# Fitting an antibody to a SnoaL-like protein

The surface this antibody covered on a SnoaL-like domain-containing protein from Bradyrhizobium spanned helices, strands and loops. It mixed leucines and tyrosines with a basic stretch of helix and acidic residues in the loops. All structures and binding outcomes described here came from computation, and none was measured.

Target sequence: MTAQAMNRASAEPFVAAWCASWRKVDIDAVVGHFADDAQMRSPLALTLTGSPTVTGAENIRAYWRKAYGHIESADLKILSWSFDDTIARLTVWWQLGDTRASEFMDFDDAGRVVRSEAFYGK

Starting antibody Fv: VH: QITLKESGPTLVKPTQTLTLTCTFSGFSEYNILDKTSWIRQPPGKALEWLASIYNNNRKVYNPSLKSRLTVTKDTSKNQVVLTMTNMDPVDTATYYCARDDKGQLAYWGQGTLVTVSS VL: DIQMTQSPSSLSTSVGDRVTITCRASQDIDDFLAWYQQKPGKAPKLLIYDADKLQSGVASRFSGSGSGTDFTFTISSLQPEDVATYFCQQRRRSPLTFGQGTKLEIK

Modelled complex:
Amino acid sequence: MTAQAMNRASAEPFVAAWCASWRKVDIDAVVGHFADDAQMRSPLALTLTGSPTVTGAENIRAYWRKAYGHIESADLKILSWSFDDTIARLTVWWQLGDTRASEFMDFDDAGRVVRSEAFYGK
Amino acid sequence: QITLKESGPTLVKPTQTLTLTCTFSGFSEYNILDKTSWIRQPPGKALEWLASIYNNNRKVYNPSLKSRLTVTKDTSKNQVVLTMTNMDPVDTATYYCARDDKGQLAYWGQGTLVTVSS
Amino acid sequence: DIQMTQSPSSLSTSVGDRVTITCRASQDIDDFLAWYQQKPGKAPKLLIYDADKLQSGVASRFSGSGSGTDFTFTISSLQPEDVATYFCQQRRRSPLTFGQGTKLEIK
């Protein structure tokens, strides 16, 4: 097994795996993509933790377990995605129920997520 | 300042359909994890969860009652509506709507007693 | 369905006493457990969430502990206004289920 930098070609299977993991609400699989000191920002985290920023993979795991741990499956749909090779940033547009949102992820040179941020629309 | 209030009939005859409305204010539809739930309590008995509807319109029903329940929402009116078919005297209870805070049923309406009797 | 069993069903004790109520889940619910207070003719009031976290605006004499299947609710020093029925509730799995309640009275 080899850690490799993300590029446009590797982003496609990453998006597929990320979506499949969230459809099963497999929090451990999702967190497995994150660097140990990664930051995740979400407006929803403010309600559960008092801050929109969650720092550290284990804190992110704890947050997602509390938010989603009782849900057995989700109807998550990927609407579109793009990847910028220059800055190693993935942007995903997704839908859950009536809610549409976007999320970006930044990667380190080993292909792990170091930062993510979700944006929720109307 | 979240407020919730249940409204609907207080007396229903057996076999009729009950329709209850929860009117609320002071919350946002932004958090897709937030939900409105219907819970009932027969006199002197434990609380029983009936159904929930999430901000993103996902609906979850108590399996023992699923065939009799429909929950809907109208965000323009700040209302959630419960419909329960084929009412029976055993369905006599106080019916509550409740709203989440941090995934918990933190805000409750005052409840409405529904009596099912001829 | 996950059954929630409370003990005792009723309890009578004195002002200032420590009160302990237990709740057992029929399956592992991690810490997805809440405690509620309900006074006659009133809606339940959330006191403790996620087993051990105090809800905002709730007096510090109330506390909770436990995980898995065995949970404890404690009032450190009973006050006259604590006369009520207390319920546990799990949110680990649908359907959401409640304990049968513990009626607390003052001698």

Heavy-chain residues carry the prefix H:, light-chain residues L:, and target residues none. Numbering is sequential along each chain. Each mutant was built on and compared with the parent sequence, meaning the best design so far.

1. H:I32N/H:L33E, in CDR-H1, was predicted to be deleterious. H:I32 had rested against L44, T99 and Y120, and H:L33 against L44, A67 and Y68. The mutant could not be placed reliably, so its contacts were unknown, but burying an amide and an acid against this largely nonpolar surface was probably costly.

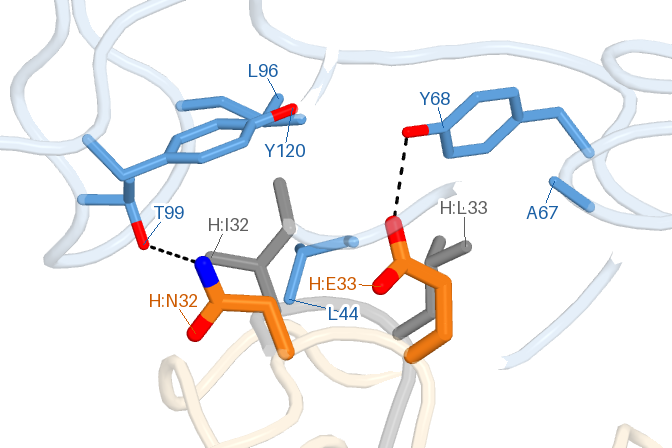
H:I32N/H:L33E near L44, Y68 and Y120, with old side chains in gray, new ones in orange and target residues in blue. Dashes in these pictures mark polar contacts in a single prediction; the discussion ignores those that don't recur across predictions.

2. With H:I32V/H:L33H, predicted affinity fell. Valine shortened one hydrophobic side chain, while histidine replaced the other with a polar ring. Either might have spoiled the fit around L44, though no dependable model of the complex emerged to show how.

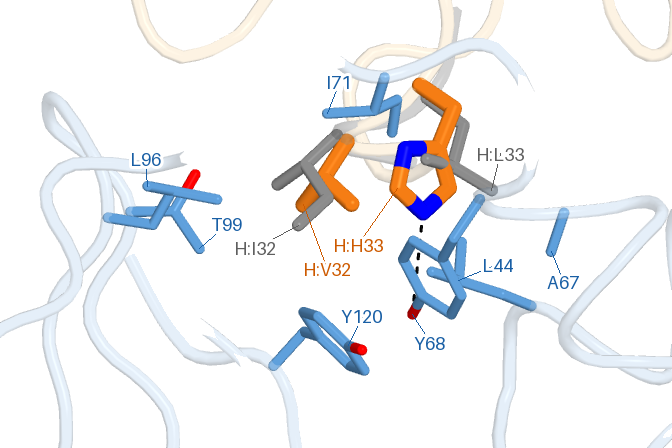
H:I32V/H:L33H beside target residues L44, A67, Y68 and Y120.

3. H:I32F/H:R58K was predicted to be beneficial and became the parent sequence. Phenylalanine kept the isoleucine's partners and also reached L96. In CDR-H2, position 58 exchanged contact with I71 for a hydrogen bond to the S73 backbone, while H:W49 and H:V60 met H70. The larger ring plausibly filled the hydrophobic patch better, although the effects of the two mutations were not separated.

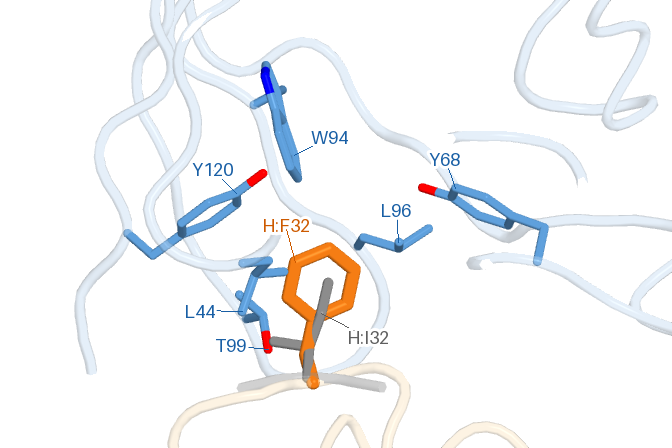
H:I32F among target residues L44, L96, T99 and Y120.

4. The predicted effect of H:Y30Q/H:N31L, in CDR-H1, was strongly negative. Tyrosine had covered P43, L44 and Y120, whereas glutamine found no lasting partner. Leucine touched T47 but gave up the asparagine's hydrogen bond to it and its contact with L44. Losing the broad aromatic surface was a likely contributor.

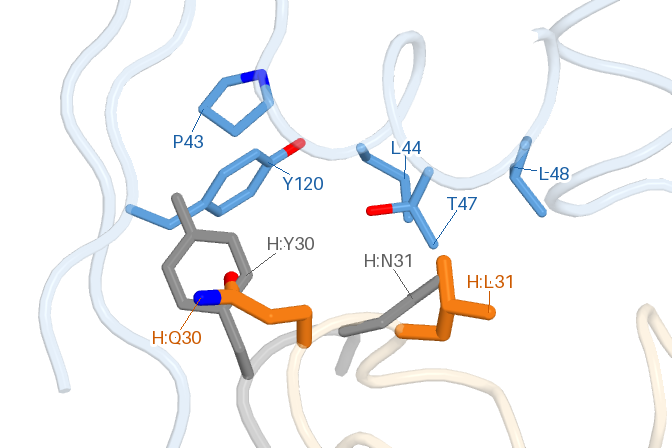
H:Y30Q/H:N31L with target residues P43, L44, T47 and Y120.

5. H:N57L/L:R92Y, spanning CDR-H2 and CDR-L3, was expected to reduce affinity sharply. H:N57 had only grazed D98, and L:R92 had sat near the similarly charged R65. Removing that repulsion might have seemed helpful, but the mutant had no trustworthy modelled position, and the old contacts did not explain the loss.

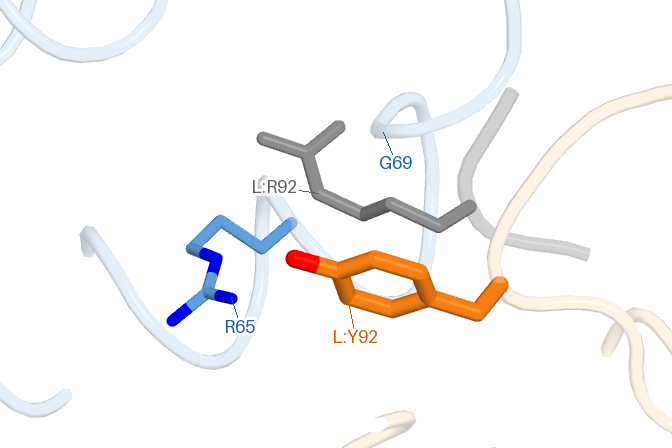
L:R92Y near target residues R65 and G69.

6. Predicted affinity fell with H:L33V/L:D31K. Valine kept Y68 but touched L44 in place of A67. In CDR-L1, the charge reversal removed a salt bridge to K66 and left lysine without a stable partner. A positive charge probably suited the basic R65 and K66 poorly, though the shorter H:V33 may have contributed too.

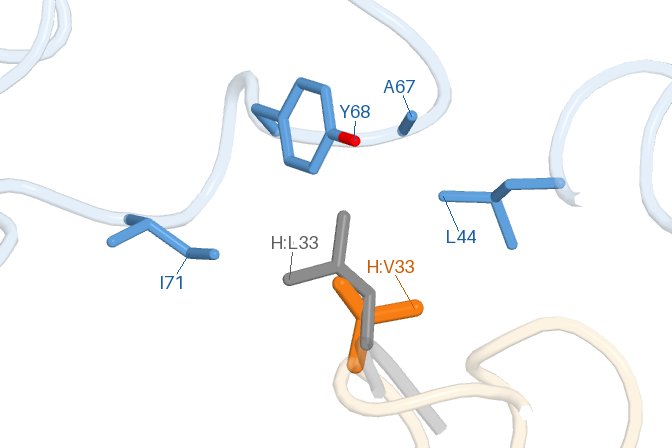
H:L33V among target residues L44, A67, Y68 and I71.

7. H:N57G was predicted to be neutral, and the parent sequence was retained. Glycine skimmed D98 just as asparagine had, while contacts elsewhere were both gained and lost. The asparagine side chain apparently added little.

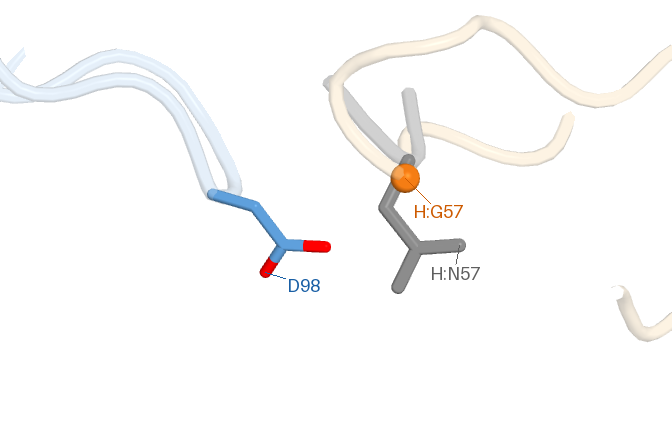
H:N57G next to target residue D98.

8. H:N56F, in CDR-H2, was expected to enhance affinity and was carried forward. The backbone-to-backbone hydrogen bond with D98 survived, and the new ring settled against I71 and L96. Elsewhere, H:K73 gained a salt bridge to D98 and H:N31 lost its hydrogen bond to T47. This single mutation probably helped by adding nonpolar contact at a position already anchored through its backbone.

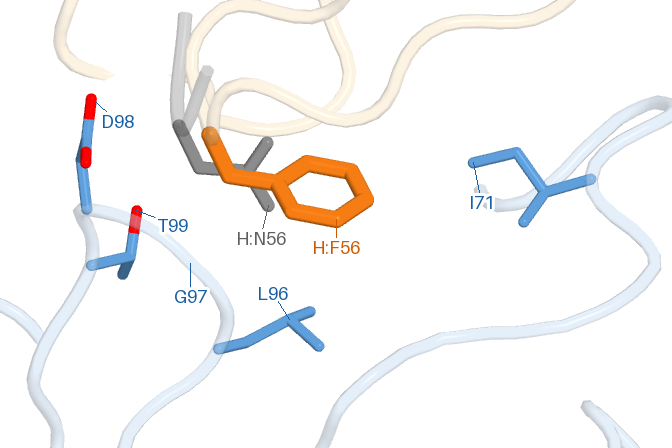
H:N56F with target residues I71, L96 and D98.

9. H:F32P/H:F56N was predicted to be highly deleterious. Proline held on to T99 and Y120 but lost L44 and L96. The restored asparagine kept the D98 backbone bond, yet touched G97 instead of I71 and L96. Undoing the previous gain presumably explained part of the drop, and proline may also have constrained CDR-H1.

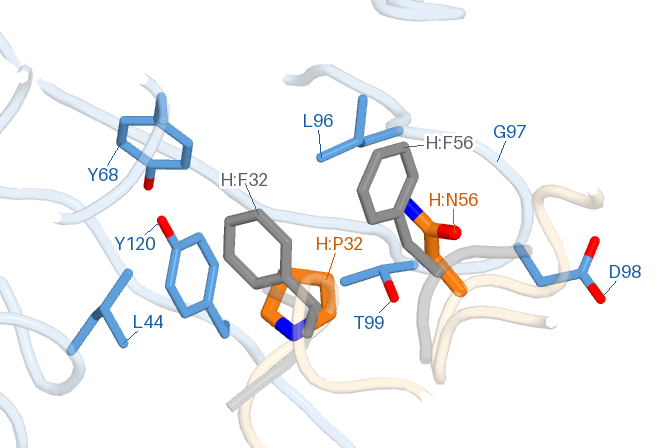
H:F32P/H:F56N near target residues L44, L96, D98 and Y120.

10. For H:N57Y, predicted affinity fell steeply. Tyrosine turned a glancing contact with D98 into a hydrogen bond. However, D98 lost its backbone bond to H:F56 and its salt bridge to H:K73, and H:K58 let go of the S73 backbone. The bulky ring seemed to disrupt an arrangement worth more than the bond it added.

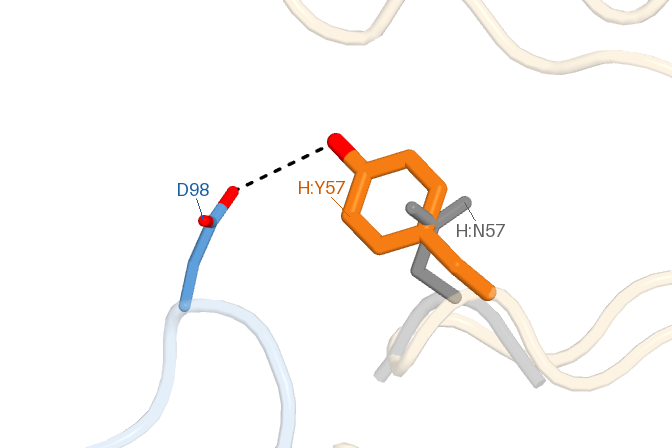
H:N57Y beside target residue D98.

11. H:F56E had a strongly negative predicted effect. Glutamate preserved the D98 backbone bond and still touched L96, but no longer reached I71, while H:F32 lost L44 and H:L33 lost A67. A carboxylate was probably a poor match for a site flanked by a leucine and an aspartate.

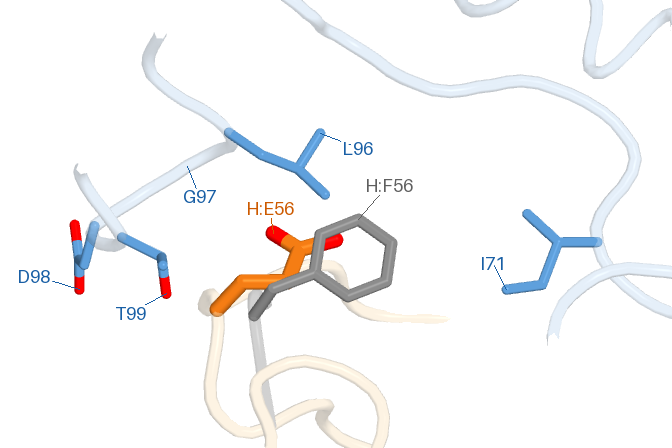
H:F56E among target residues I71, L96 and D98.

12. H:N31V/H:L33V was expected to reduce affinity. H:V31 kept L44 and added T47, while H:V33 traded A67 for I71, and light-chain contacts with R65 and H70 were lost. These exchanges offered no clear cause, although this second setback involving H:L33V suggested that leucine fitted better there.

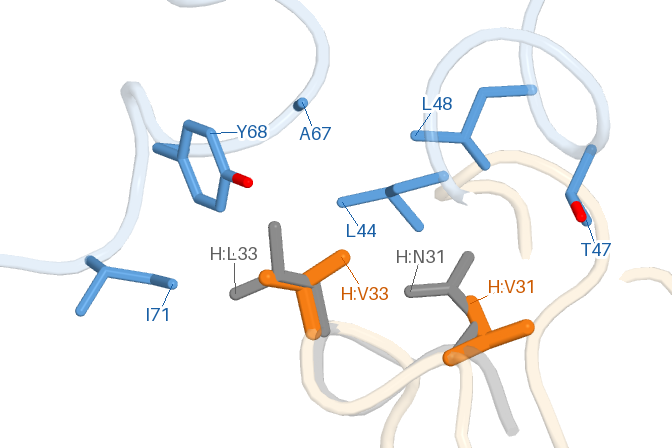
H:N31V/H:L33V with target residues L44, T47, A67 and I71.

13. The predicted effect of H:F32I/L:R91S was negative. Returning to isoleucine gave up the contact with L96. In CDR-L3, arginine had hydrogen-bonded to the K66 backbone, whereas the short serine merely brushed H70. Either loss of reach could have been responsible.

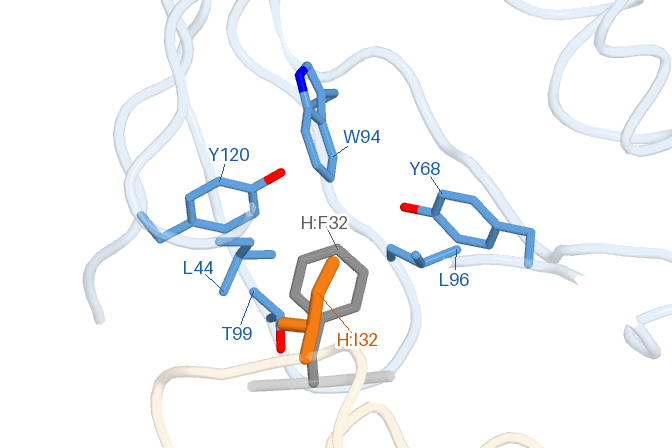
H:F32I near target residues L44, L96, T99 and Y120.

14. H:F32M/L:D31T was predicted to be strongly deleterious. Methionine retained L96, T99 and Y120 but missed L44, and neutral threonine reduced the K66 salt bridge to a faint contact. A flexible chain in place of a flat ring and the missing negative charge may both have mattered.

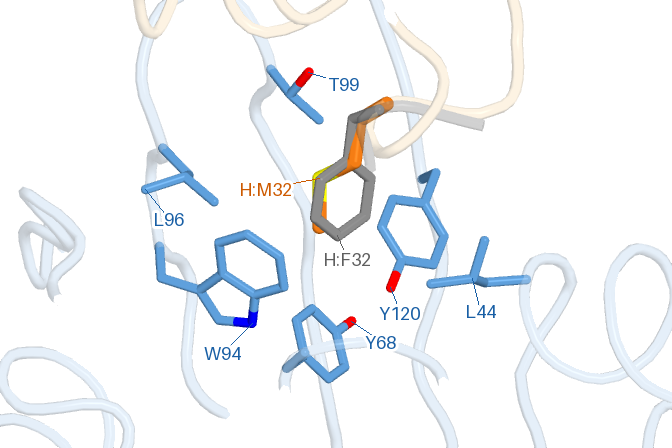
H:F32M among target residues L44, L96, T99 and Y120.

15. With H:G103L/L:L33F, predicted affinity rose, and both mutations joined the parent sequence. In CDR-H3, glycine had made no sustained contact, whereas leucine reached L48 and A67. Position 33 in CDR-L1 had no steady target partner before or after, but neighbouring L:F32 shifted from K66 to G69 and H70, and H:F56 lost I71. The leucine's new hydrophobic contact was the simplest explanation, though L:L33F could have helped indirectly.

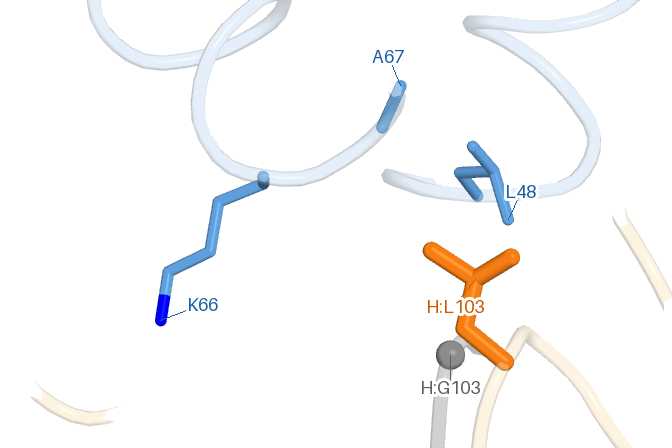
H:G103L beside target residues L48, K66 and A67.

16. L:R93S, in CDR-L3, was expected to reduce affinity. Arginine had lain along E72, formed a salt bridge with it and hydrogen-bonded to the G69 backbone. Serine scarcely reached E72, suggesting that this loop favored a long, positively charged partner.

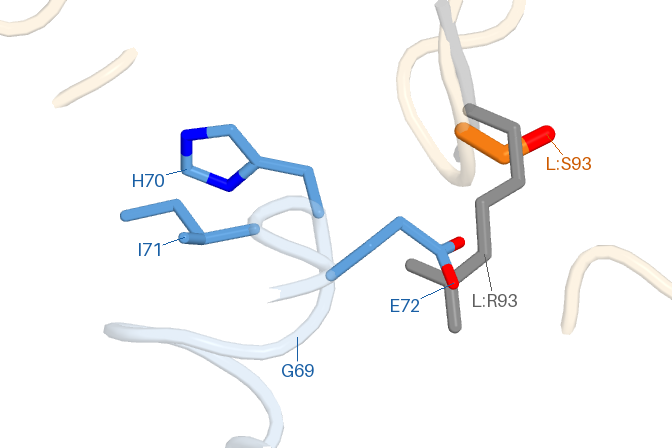
L:R93S near target residues G69, H70, I71 and E72.

The best design overall was mutant 15, which carried H:I32F/H:N56F/H:R58K/H:G103L/L:L33F. It was predicted to bind far better than the starting antibody, and its interface was modelled with confidence.

Final sequence: VH: QITLKESGPTLVKPTQTLTLTCTFSGFSEYNFLDKTSWIRQPPGKALEWLASIYNFNKKVYNPSLKSRLTVTKDTSKNQVVLTMTNMDPVDTATYYCARDDKLQLAYWGQGTLVTVSS VL: DIQMTQSPSSLSTSVGDRVTITCRASQDIDDFFAWYQQKPGKAPKLLIYDADKLQSGVASRFSGSGSGTDFTFTISSLQPEDVATYFCQQRRRSPLTFGQGTKLEIK

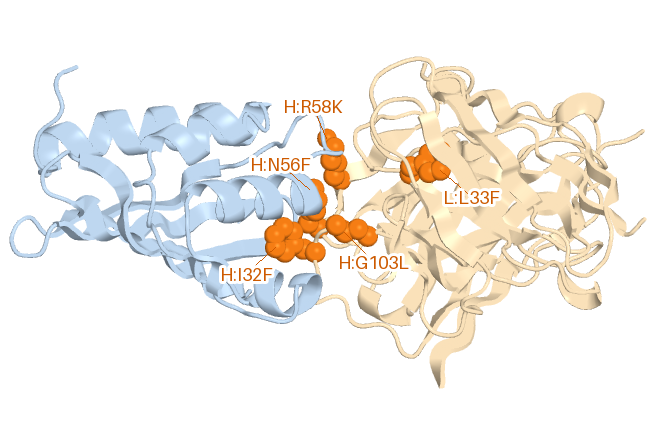
The whole final complex, with the target in pale blue, the binder in pale orange and side chains that differ from the start as orange spheres.

Taken together, the predictions favored large nonpolar side chains on the heavy chain. H:F32 spanned L44, L96, T99 and Y120, H:F56 covered L96 while bonding to D98 through its backbone, and H:L103 met L48 and A67. Of these, only H:F56 was tested alone. The original H:Y30, against P43 and Y120, and H:L33, against L44, A67 and Y68, completed the patch.

Around it, the predictions favored complementary charges and backbone hydrogen bonds. Acidic L:D31 and L:D50 faced the basic stretch at R65 and K66, L:R93 paired with E72, L:R92 and L:R93 bonded to G69, and H:K58 bonded to S73.

The predictions argued against an acid at heavy-chain position 56, bulk at 57 and a short neutral residue in place of L:R93. They also disfavored smaller or more polar residues at heavy-chain positions 30, 32 and 33, and removing the charge of L:D31, although that evidence came from paired mutations.